Researcher: The target is a glyoxalase from Naasia lichenicola, and the chain shown may be one domain of it.
Target sequence: MDFKIELIALPVSDADRSRDFYERQCGFTVDHDQRVSDELRFVQVTPPGSACSFAFGPGVSDTEPGSFRNATMVIDDAQAAFDFLVGNGVDADAPVDEGWGTFVYFRDPDGNRWALQQMPDWSGLGYEPETETA
Starting nanobody: QVKLQESGGGLVQPGESLTLSCAVSVRISSFLPVGWYRQAPGKQREMVASIDSGGNRLYLDSVKGRFTVSRDNTKNTVKLQMNSLKPEDTAIYYCNAFLLDDGRYYSYWGQGTQVTVSS

Predicted starting complex, target first:
């Protein structure tokens, strides 16, 4: 049985600003931008290479704008990702090696927080799962 | 503030054993993994062993079968049992704890403990 995350709502205060940020500065694809009613505008963006998308706009989320945390996207090269984001004017922190990967953090205009992780080199390491007593 | 303190290093002969211990100032069950890294002079720091909250372990291939990582959540300690020590195991050994807090990942490191295996 497969459970796949399809869509996550992002809490933003300005759909136009957030659409421009994710598309132009982060390189995400705008899949949809539809005004469904006076109270609902649905903007959907997809990170490059991701099957999961993110949606925002009036009526899409009832959580506090800028409150999004705890999402990590895997990347191949933390320094290249950082240079790309900063070169496009994104508020991003320089890569930090934390032992379990090299991380780049950035923020959207509302303060929603994103983490990018370059995975460690696992070559030369062997995984041993916890052995359950039979 | 999270603090890690290593102990148990020393000078030993080839084939001997040492037990390293890492005291952690907060509950170690709050960390994703905890473990041990080492760095020899002139070399890059490398992961030696780690243990996650589920008890799953990761070992550097060159120490597998000789080293055992364990944790004691009651005493907030992580241990590295090092058997059959070789001169190649000479390094400063660092305890590491890895945590996700408020959307950011943090590594916490001890000051290190010297392990020297005479050649």
């Amino acid at each position: 049985m497969d459970f796949k995350i399809e869509l996550i709502a992002l809490p933003v205060s300005d759909a136009d600003r957030s659409r421009d940020f994710y598309e132009r500065q982060c390189g995400f694809t705008v899949d949809h931008d539809q005004r469904v009613s006076d109270e609902l505008r649905f903007v959907q963006v997809t990170p490059p290479g991701s099957a999961c998308s993110f949606a925002f706009g009036p009526g899409v989320s009832d959580t506090e704008p800028g409150s999004f945390r705890n999402a990590t996207m895997v990347i191949d090269d933390a320094q290249a990702a950082f240079d790309f984001l900063v070169g496009n004017g994104v508020d991003a922190d320089a890569p930090v090696d934390e032992g379990w990967g090299t991380f780049v953090y950035f923020r959207d205009p509302d303060g929603n927080r994103w983490a990018l992780q370059q995975m460690p080199d696992w070559s030369g390491l062997g995984y041993e799962p916890e052995t359950e007593t039979a | 503030q999270v603090k890690l303190q290593e102990s148990g290093g020393g000078l030993v002969q080839p084939g001997e054993s040492l037990t390293l211990s890492c005291a952690v100032s907060v509950r170690i069950s709050s960390f994703l993994p905890v473990g041990w890294y080492r760095q020899a002079p002139g070399k890059q720091r490398e992961m030696v062993a780690s243990i996650d909250s589920g008890g799953n372990r990761l070992y550097l291939d060159s120490v597998k079968g000789r080293f055992t990582v364990s944790r004691d959540n009651t005493k907030n300690t992580v241990k590295l049992q090092m058997n059959s020590l070789k001169p190649e195991d000479t390094a400063i050994y660092y305890c590491n704890a890895f945590l996700l807090d408020d959307g950011r990942y943090y590594s916490y490191w001890g000051q290190g403990t010297q392990v020297t295996v005479s050649s």
The structures and the verdicts on binding are all computed, not measured; each verdict reflects how a structure prediction model scored the interface.

Researcher: Counting residues straight along each chain, the first variant puts glutamate in place of Leu58 in CDR2 and threonine in place of the binder's Tyr105 in CDR3. What do the old residues do?

Modeller: Leu58 lies against the target's Trp122, Leu125, Gly126 and Tyr127. The binder's Tyr105 rests on the target's Thr72 and Phe103, hydrogen-bonds to Thr72 through its side chain, and uses its backbone to bond the target's own Tyr105. With both changes, predicted binding is far weaker, and the starting nanobody stays the working design. The model no longer places the complex with confidence, so there are no new contacts to read. One plausible reason is that glutamate brings a charge to a largely greasy patch, but the pair doesn't show which change matters more.

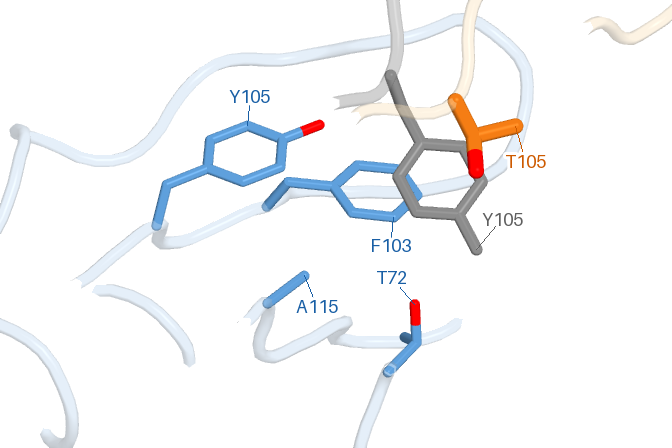
Close-up of threonine in place of the binder's Tyr105, near the target's Thr72, Phe103, Tyr105 and Ala115, with the old side chain gray, the new one orange and the target's residues blue. Dashes in these pictures mark polar contacts in a single prediction; the discussion ignores those that don't recur across predictions.

Researcher: Next, glycine in place of Asn56 in CDR2, together with arginine in place of Leu99 in CDR3. What is at stake there?

Modeller: Asn56 sits against the target's Tyr127 and Pro129, and its side chain hydrogen-bonds to the backbone of Glu130. Leu99 has no lasting contact with the target. The modelled interaction gets stronger, so both changes are carried into the working design. Gly56 keeps only light contact with the stretch from Tyr127 to Glu130, and Arg99 still touches nothing consistently. Elsewhere, the binder's Tyr37 gains a hydrogen bond to Trp100 and Asp52 gains one to Tyr127. Those bonds may help, though the contacts don't say which change brings them about.

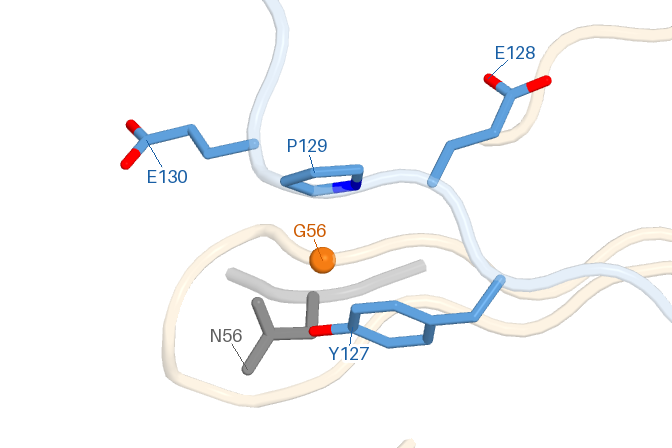
Close-up of glycine in place of Asn56, near the target's Tyr127, Glu128, Pro129 and Glu130.

Researcher: Now two CDR3 changes: leucine in place of Asp102 and methionine in place of the binder's Tyr105.

Modeller: Asp102 faces the target's Arg113, with a salt bridge from its side chain and a hydrogen bond from its backbone. In the working design, the binder's Tyr105 covers the target's Phe103 and keeps its backbone bond to the target's Tyr105. This variant is predicted to impair binding, and the working design is unchanged. Met105 holds on to both of those contacts, while Leu102 has only a slight touch on Arg113. Tyr37 also loses its bond to Trp100. The likeliest explanation is that leucine, having no charge, can't pair with the arginine, though methionine's share isn't isolated.

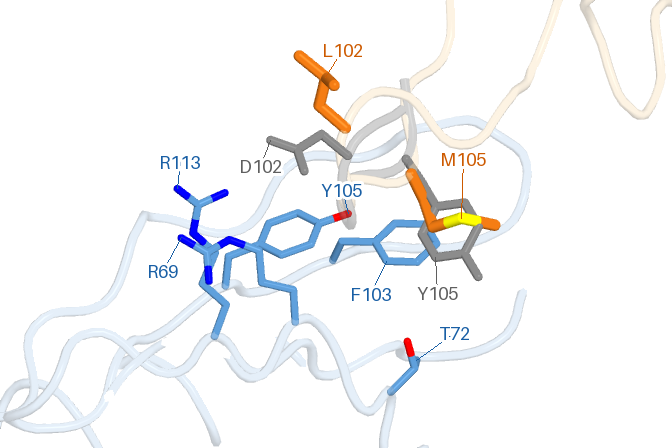
Close-up of methionine in place of the binder's Tyr105 and leucine in place of Asp102, near the target's Arg69, Thr72, Phe103, Tyr105 and Arg113.

Researcher: Moving to CDR2, what about lysine in place of Gly54 with isoleucine in place of Arg57?

Modeller: Gly54 only grazes the target's Glu130. Arg57 does more: its backbone pairs with that of Glu128, and its side chain hydrogen-bonds to Thr131 and Thr133 while lying against Thr133. The modelled interaction gets much weaker, and the working design stays put. Ile57 keeps the backbone pairing but none of the side-chain contacts, and Lys54 finds no stable partner. Nearby, Leu58 moves off Leu125 and Gly126 and onto Trp100, and Tyr37 loses its bond to Trp100. Isoleucine can't hydrogen-bond through its side chain, which probably contributes, but lysine may matter too.

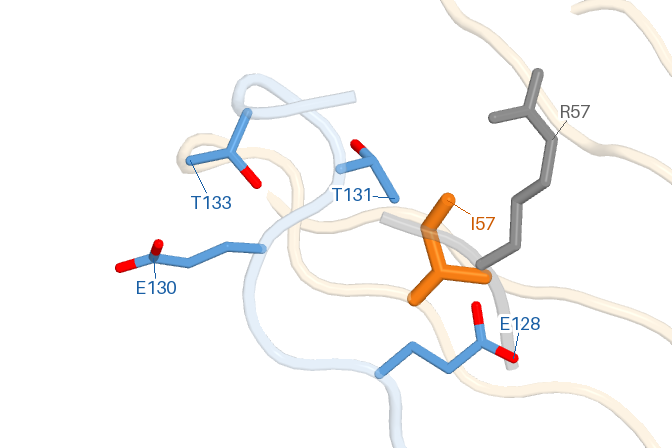
Close-up of isoleucine in place of Arg57, near the target's Glu128, Glu130, Thr131 and Thr133.

Researcher: Back in CDR3, consider isoleucine in place of Phe98 and asparagine in place of Gly103.

Modeller: Phe98 touches the target's Glu98, Trp100 and Phe103, and Gly103 hydrogen-bonds to Asn70 through its backbone. Predicted binding is much weaker with the pair, so neither change is kept. Ile98 reaches Gly99 and Trp100 but no longer Glu98 or Phe103. Asn103 does form a new side-chain bond to the backbone of Arg69. Around them, Met47 and Ser50 come away from Trp100. Isoleucine is smaller than phenylalanine and not aromatic, so it may cover this surface less well; asparagine's part remains open.

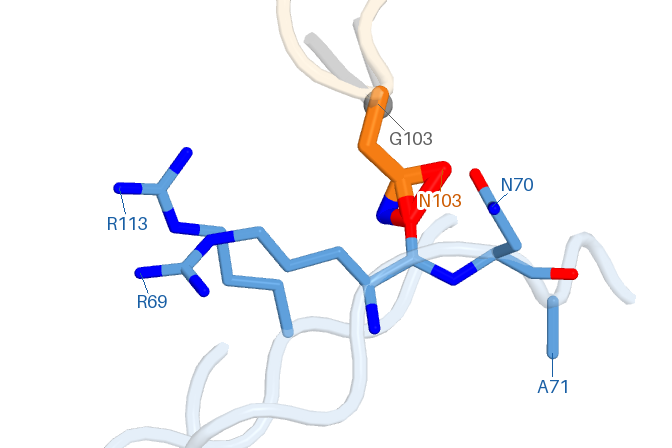
Close-up of asparagine in place of Gly103, near the target's Arg69, Asn70, Ala71 and Arg113.

Researcher: Suppose Arg57 becomes an aromatic residue instead: tyrosine in place of Arg57, along with alanine in place of Ser107 in CDR3.

Modeller: Arg57 has the threonine contacts and backbone pairing already described. Ser107 bonds to the target's Glu98 twice, once through its own backbone and once from its side chain to the glutamate's backbone. This variant is predicted to impair binding severely, and the working design stands. Tyr57 retains the pairing with Glu128 and leans on Glu130, but the bonds to Thr131 and Thr133 are gone. Ala107 keeps the backbone bond and loses the side-chain one. The lost polar contacts at both sites could explain the drop, without telling us how to divide it.

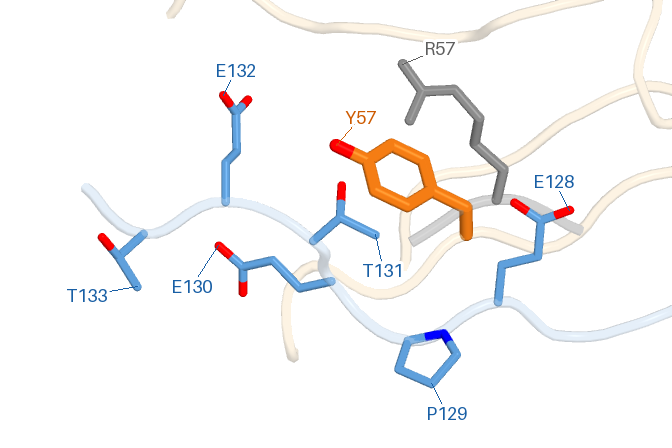
Close-up of tyrosine in place of Arg57, near the target's Glu128, Pro129, Glu130, Thr131, Glu132 and Thr133.

Researcher: Here is a single change in CDR1: alanine in place of Pro33. What does the proline touch?

Modeller: It touches one target residue, Trp100. The modelled interaction gets stronger with alanine, which joins the working design. Ala33 still rests on Trp100, so the listed contacts don't explain the gain. Alanine is smaller and lacks proline's rigid ring, which might let the loop settle more easily, but that is only a guess.

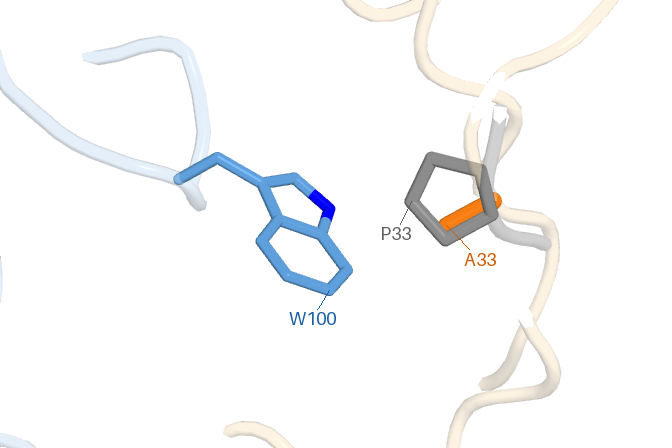
Close-up of alanine in place of Pro33, near the target's Trp100.

Researcher: What happens with larger CDR3 side chains: tryptophan in place of the binder's Tyr105 and leucine in place of Ser107?

Modeller: Tyr105 still covers the target's Phe103 and bonds through its backbone to the target's Tyr105, while Ser107 has its two bonds to Glu98. Predicted binding drops sharply, and the working design doesn't change. The model can't settle on a placement, so the new contacts are unknown. Both replacements are bulkier than the originals, and crowding is a reasonable suspicion, though not one the model demonstrates.

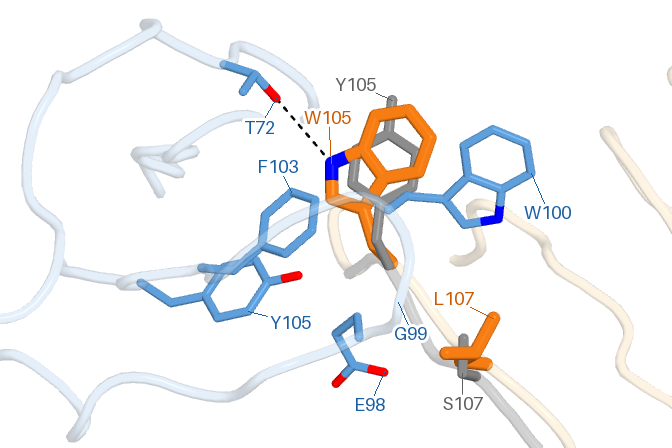
Close-up of tryptophan in place of the binder's Tyr105 and leucine in place of Ser107, near the target's Thr72, Glu98, Gly99, Trp100, Phe103 and Tyr105.

Researcher: And polar replacements in the same loop, with glutamate in place of Gly103 and histidine in place of Ser107?

Modeller: Gly103 now makes only slight contact with the target's Asn70 and Tyr105; Ser107 is bonded to Glu98 as before. This variant, too, is predicted to bind far more weakly, so the working design is kept. Again the complex has no reliable placement, and no contacts can be compared. Both new side chains are much larger than the ones they replace, which may be hard to fit here, but the two effects can't be separated.

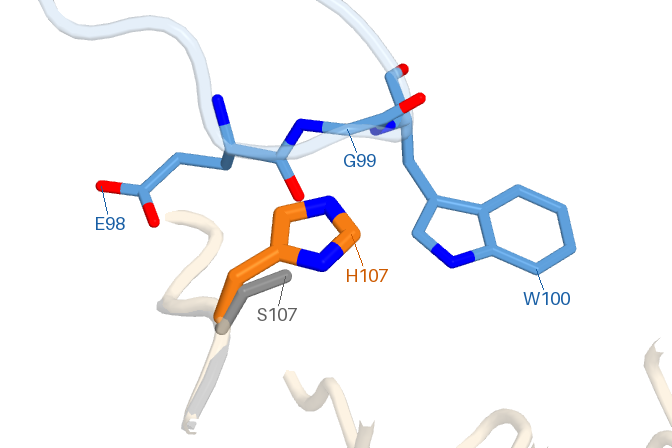
Close-up of histidine in place of Ser107, laid onto the earlier design's pose, near the target's Glu98, Gly99 and Trp100.

Researcher: The next variant has phenylalanine in place of Asp52 in CDR2 and glycine in place of Ser107.

Modeller: Asp52 hydrogen-bonds to the target's Tyr127, and Ser107 has its pair of bonds to Glu98. The two changes together are predicted to improve binding, and both enter the working design. Phe52 gives up the bond to Tyr127 but lies against both Tyr127 and Trp100. Gly107 keeps only its backbone bond to Glu98. Two side chains gain bonds to the target's backbone: Asn96 to Glu98, and Trp109 to Asp97. Phenylalanine's aromatic surface suits two aromatic neighbours, a likely source of the gain, but glycine's contribution isn't separated out.

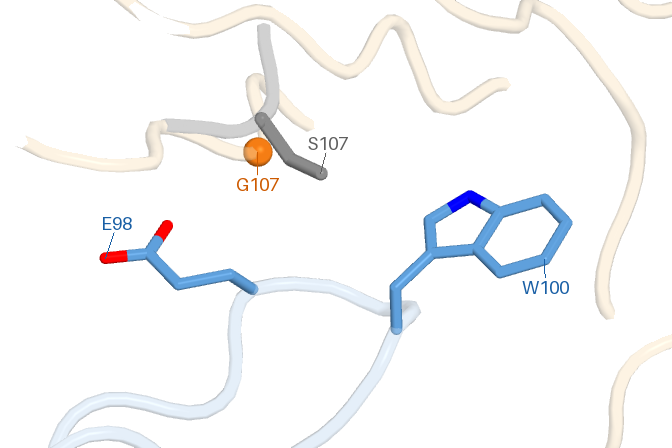
Close-up of glycine in place of Ser107, near the target's Glu98 and Trp100.

Researcher: Take Gly54 again, this time on its own, with aspartate in its place.

Modeller: The glycine has just a glancing contact with the target's Glu130. Predicted binding is essentially unchanged, so the working design keeps glycine. Asp54 touches Tyr127 and Glu130 only lightly. A side chain with so little contact probably has little influence.

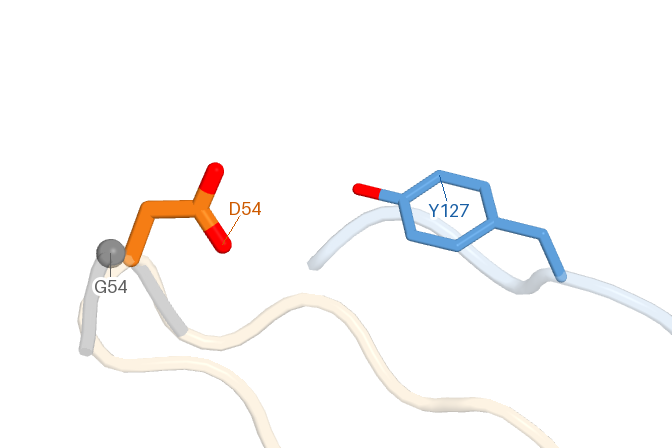
Close-up of aspartate in place of Gly54, near the target's Tyr127.

Researcher: Glutamate in place of Tyr59, also in CDR2, would sit near an acidic residue. What does the tyrosine do now?

Modeller: Its backbone pairs with that of the target's Gly126, and its side chain lies against Glu128. The modelled interaction stays about the same, and the change isn't adopted. Glu59 preserves the backbone pairing, although its negative charge is now close to that of Glu128. The retained pairing may offset the repulsion.

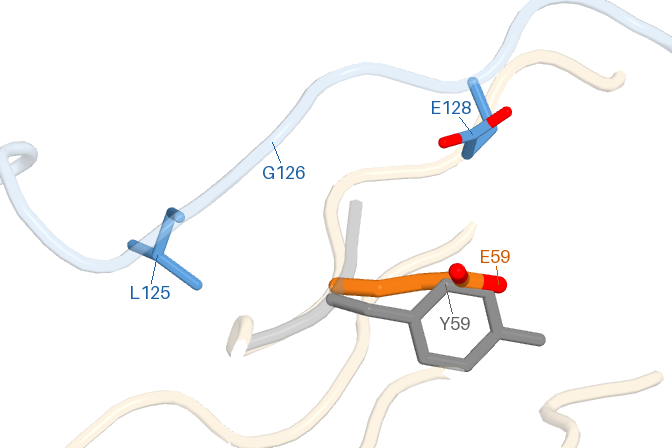
Close-up of glutamate in place of Tyr59, near the target's Leu125, Gly126 and Glu128.

Researcher: Leu58 can be tested alone, with lysine in its place.

Modeller: In the working design, Leu58 contacts the target's Trp100, Leu125, Gly126 and Tyr127. Predicted binding is weaker with lysine, so leucine stays. Lys58 touches Trp100, Trp122 and Tyr127 but leaves Leu125 and Gly126, and Ser50 loses its contact with Trp100. A charged side chain is probably a poorer match than leucine for this mostly greasy surface.

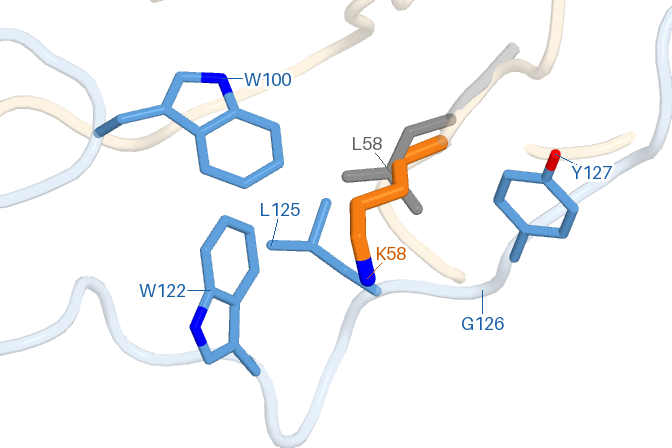
Close-up of lysine in place of Leu58, near the target's Trp100, Trp122, Leu125, Gly126 and Tyr127.

Researcher: Likewise, a lone change at Phe98: arginine in its place, with the target's Glu98 close by.

Modeller: Phe98 spans the target's Glu98, Trp100 and Phe103. The variant is predicted to impair binding greatly, and phenylalanine remains. Arg98 touches only Trp100. The binder's Tyr105 shifts onto Trp100, while Ala33 and Met47 lose it and Tyr37 drops its bond to the backbone of Gly99. Arginine lacks the aromatic ring that fits beside Trp100 and Phe103, which likely outweighs any attraction to Glu98.

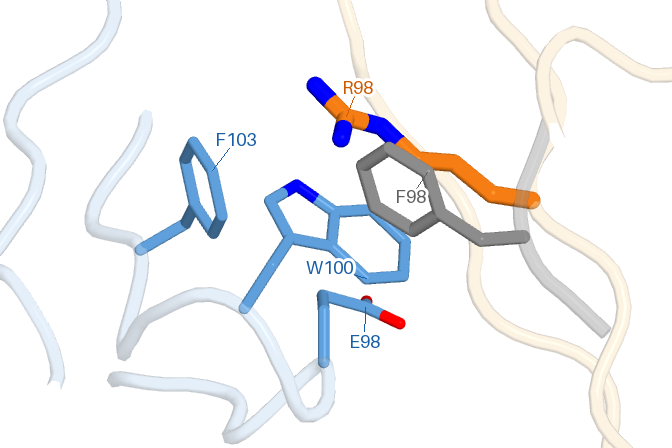
Close-up of arginine in place of Phe98, near the target's Glu98, Trp100 and Phe103.

Researcher: What about tyrosine in place of Asn96 and threonine in place of Gly103, both in CDR3?

Modeller: Asn96 bonds through its side chain to the backbone of the target's Glu98, and Gly103 lightly touches Asn70, Tyr105 and Arg113. Predicted binding is no different overall, so the working design is retained. Tyr96 bonds to the backbones of Glu98 and Trp100 and covers Gly99 and Trp100; Thr103 meets Arg69 and bonds to Arg113. Against that, Leu58 loses Trp100, Phe98 loses Glu98, and Asp102 loses its backbone bond to Arg113. The gains and losses may simply cancel.

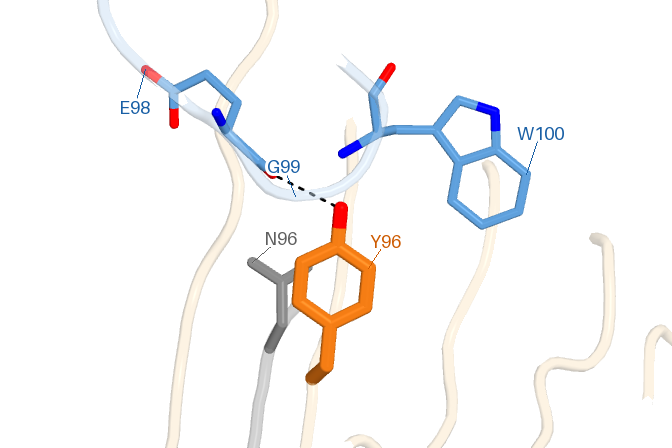
Close-up of tyrosine in place of Asn96, near the target's Glu98, Gly99 and Trp100.

Researcher: Finally for CDR2, asparagine in place of Gly56, paired with glutamate in place of Tyr106 in CDR3?

Modeller: Gly56 brushes the target from Tyr127 to Glu130, and Tyr106 just reaches Glu98. The modelled interaction gets weaker, and neither change is kept. Asn56 has only a faint contact with Glu130, while Glu106 sits close to Glu98. Repulsion between those two negative charges may contribute, but the asparagine could be responsible as well.

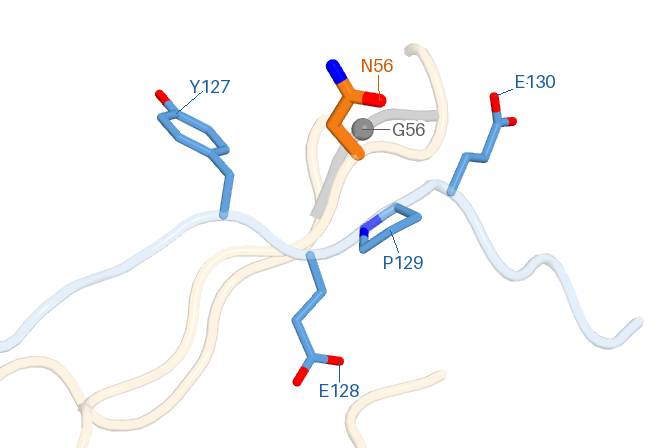
Close-up of asparagine in place of Gly56, near the target's Tyr127, Glu128, Pro129 and Glu130.

Researcher: Which design comes out on top, then?

Modeller: The one carrying Ala33, Phe52, Gly56, Arg99 and Gly107. Its predicted binding is far stronger than the starting nanobody's, with moderate confidence in the modelled interface.
Final design: QVKLQESGGGLVQPGESLTLSCAVSVRISSFLAVGWYRQAPGKQREMVASIFSGGGRLYLDSVKGRFTVSRDNTKNTVKLQMNSLKPEDTAIYYCNAFRLDDGRYYGYWGQGTQVTVSS

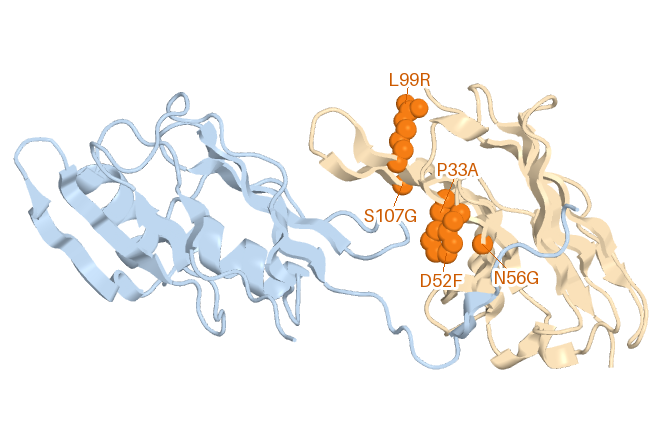
The whole final complex, with the target in pale blue, the binder in pale orange and the side chains that differ from the start as orange spheres.

Researcher: What does this target want from a binder?

Modeller: The predictions favor greasy and aromatic side chains around the target's Trp100. Phe98 is the clearest case: arginine alone costs a great deal, and isoleucine fails in a pair. Leu58 should stay greasy, since lysine alone weakens the modelled interaction and glutamate appears in a much weaker pair. Phe52 looks useful beside Trp100 and Tyr127, though it arrived with Gly107. At position 33, small alanine is favored over proline.

In CDR3, keeping Tyr105 and Asp102 is the cautious choice; every replacement tried lost, but always in a pair. Position 107 favors glycine, again with doubt: alanine, leucine and histidine all sat in much weaker pairs, and since alanine is small too, size alone doesn't explain the pattern. Glycine also looks preferable at 56, although no variant isolates it.

Arg57 seems worth keeping for its polar reach, as both pairs that replaced it fared badly. Backbone pairing along the target's Gly126 and Glu128 is worth preserving, and position 59 tolerates glutamate while that pairing holds. Above all, the predictions advise against putting charge in the greasy patch or giving up the aromatic ring at position 98.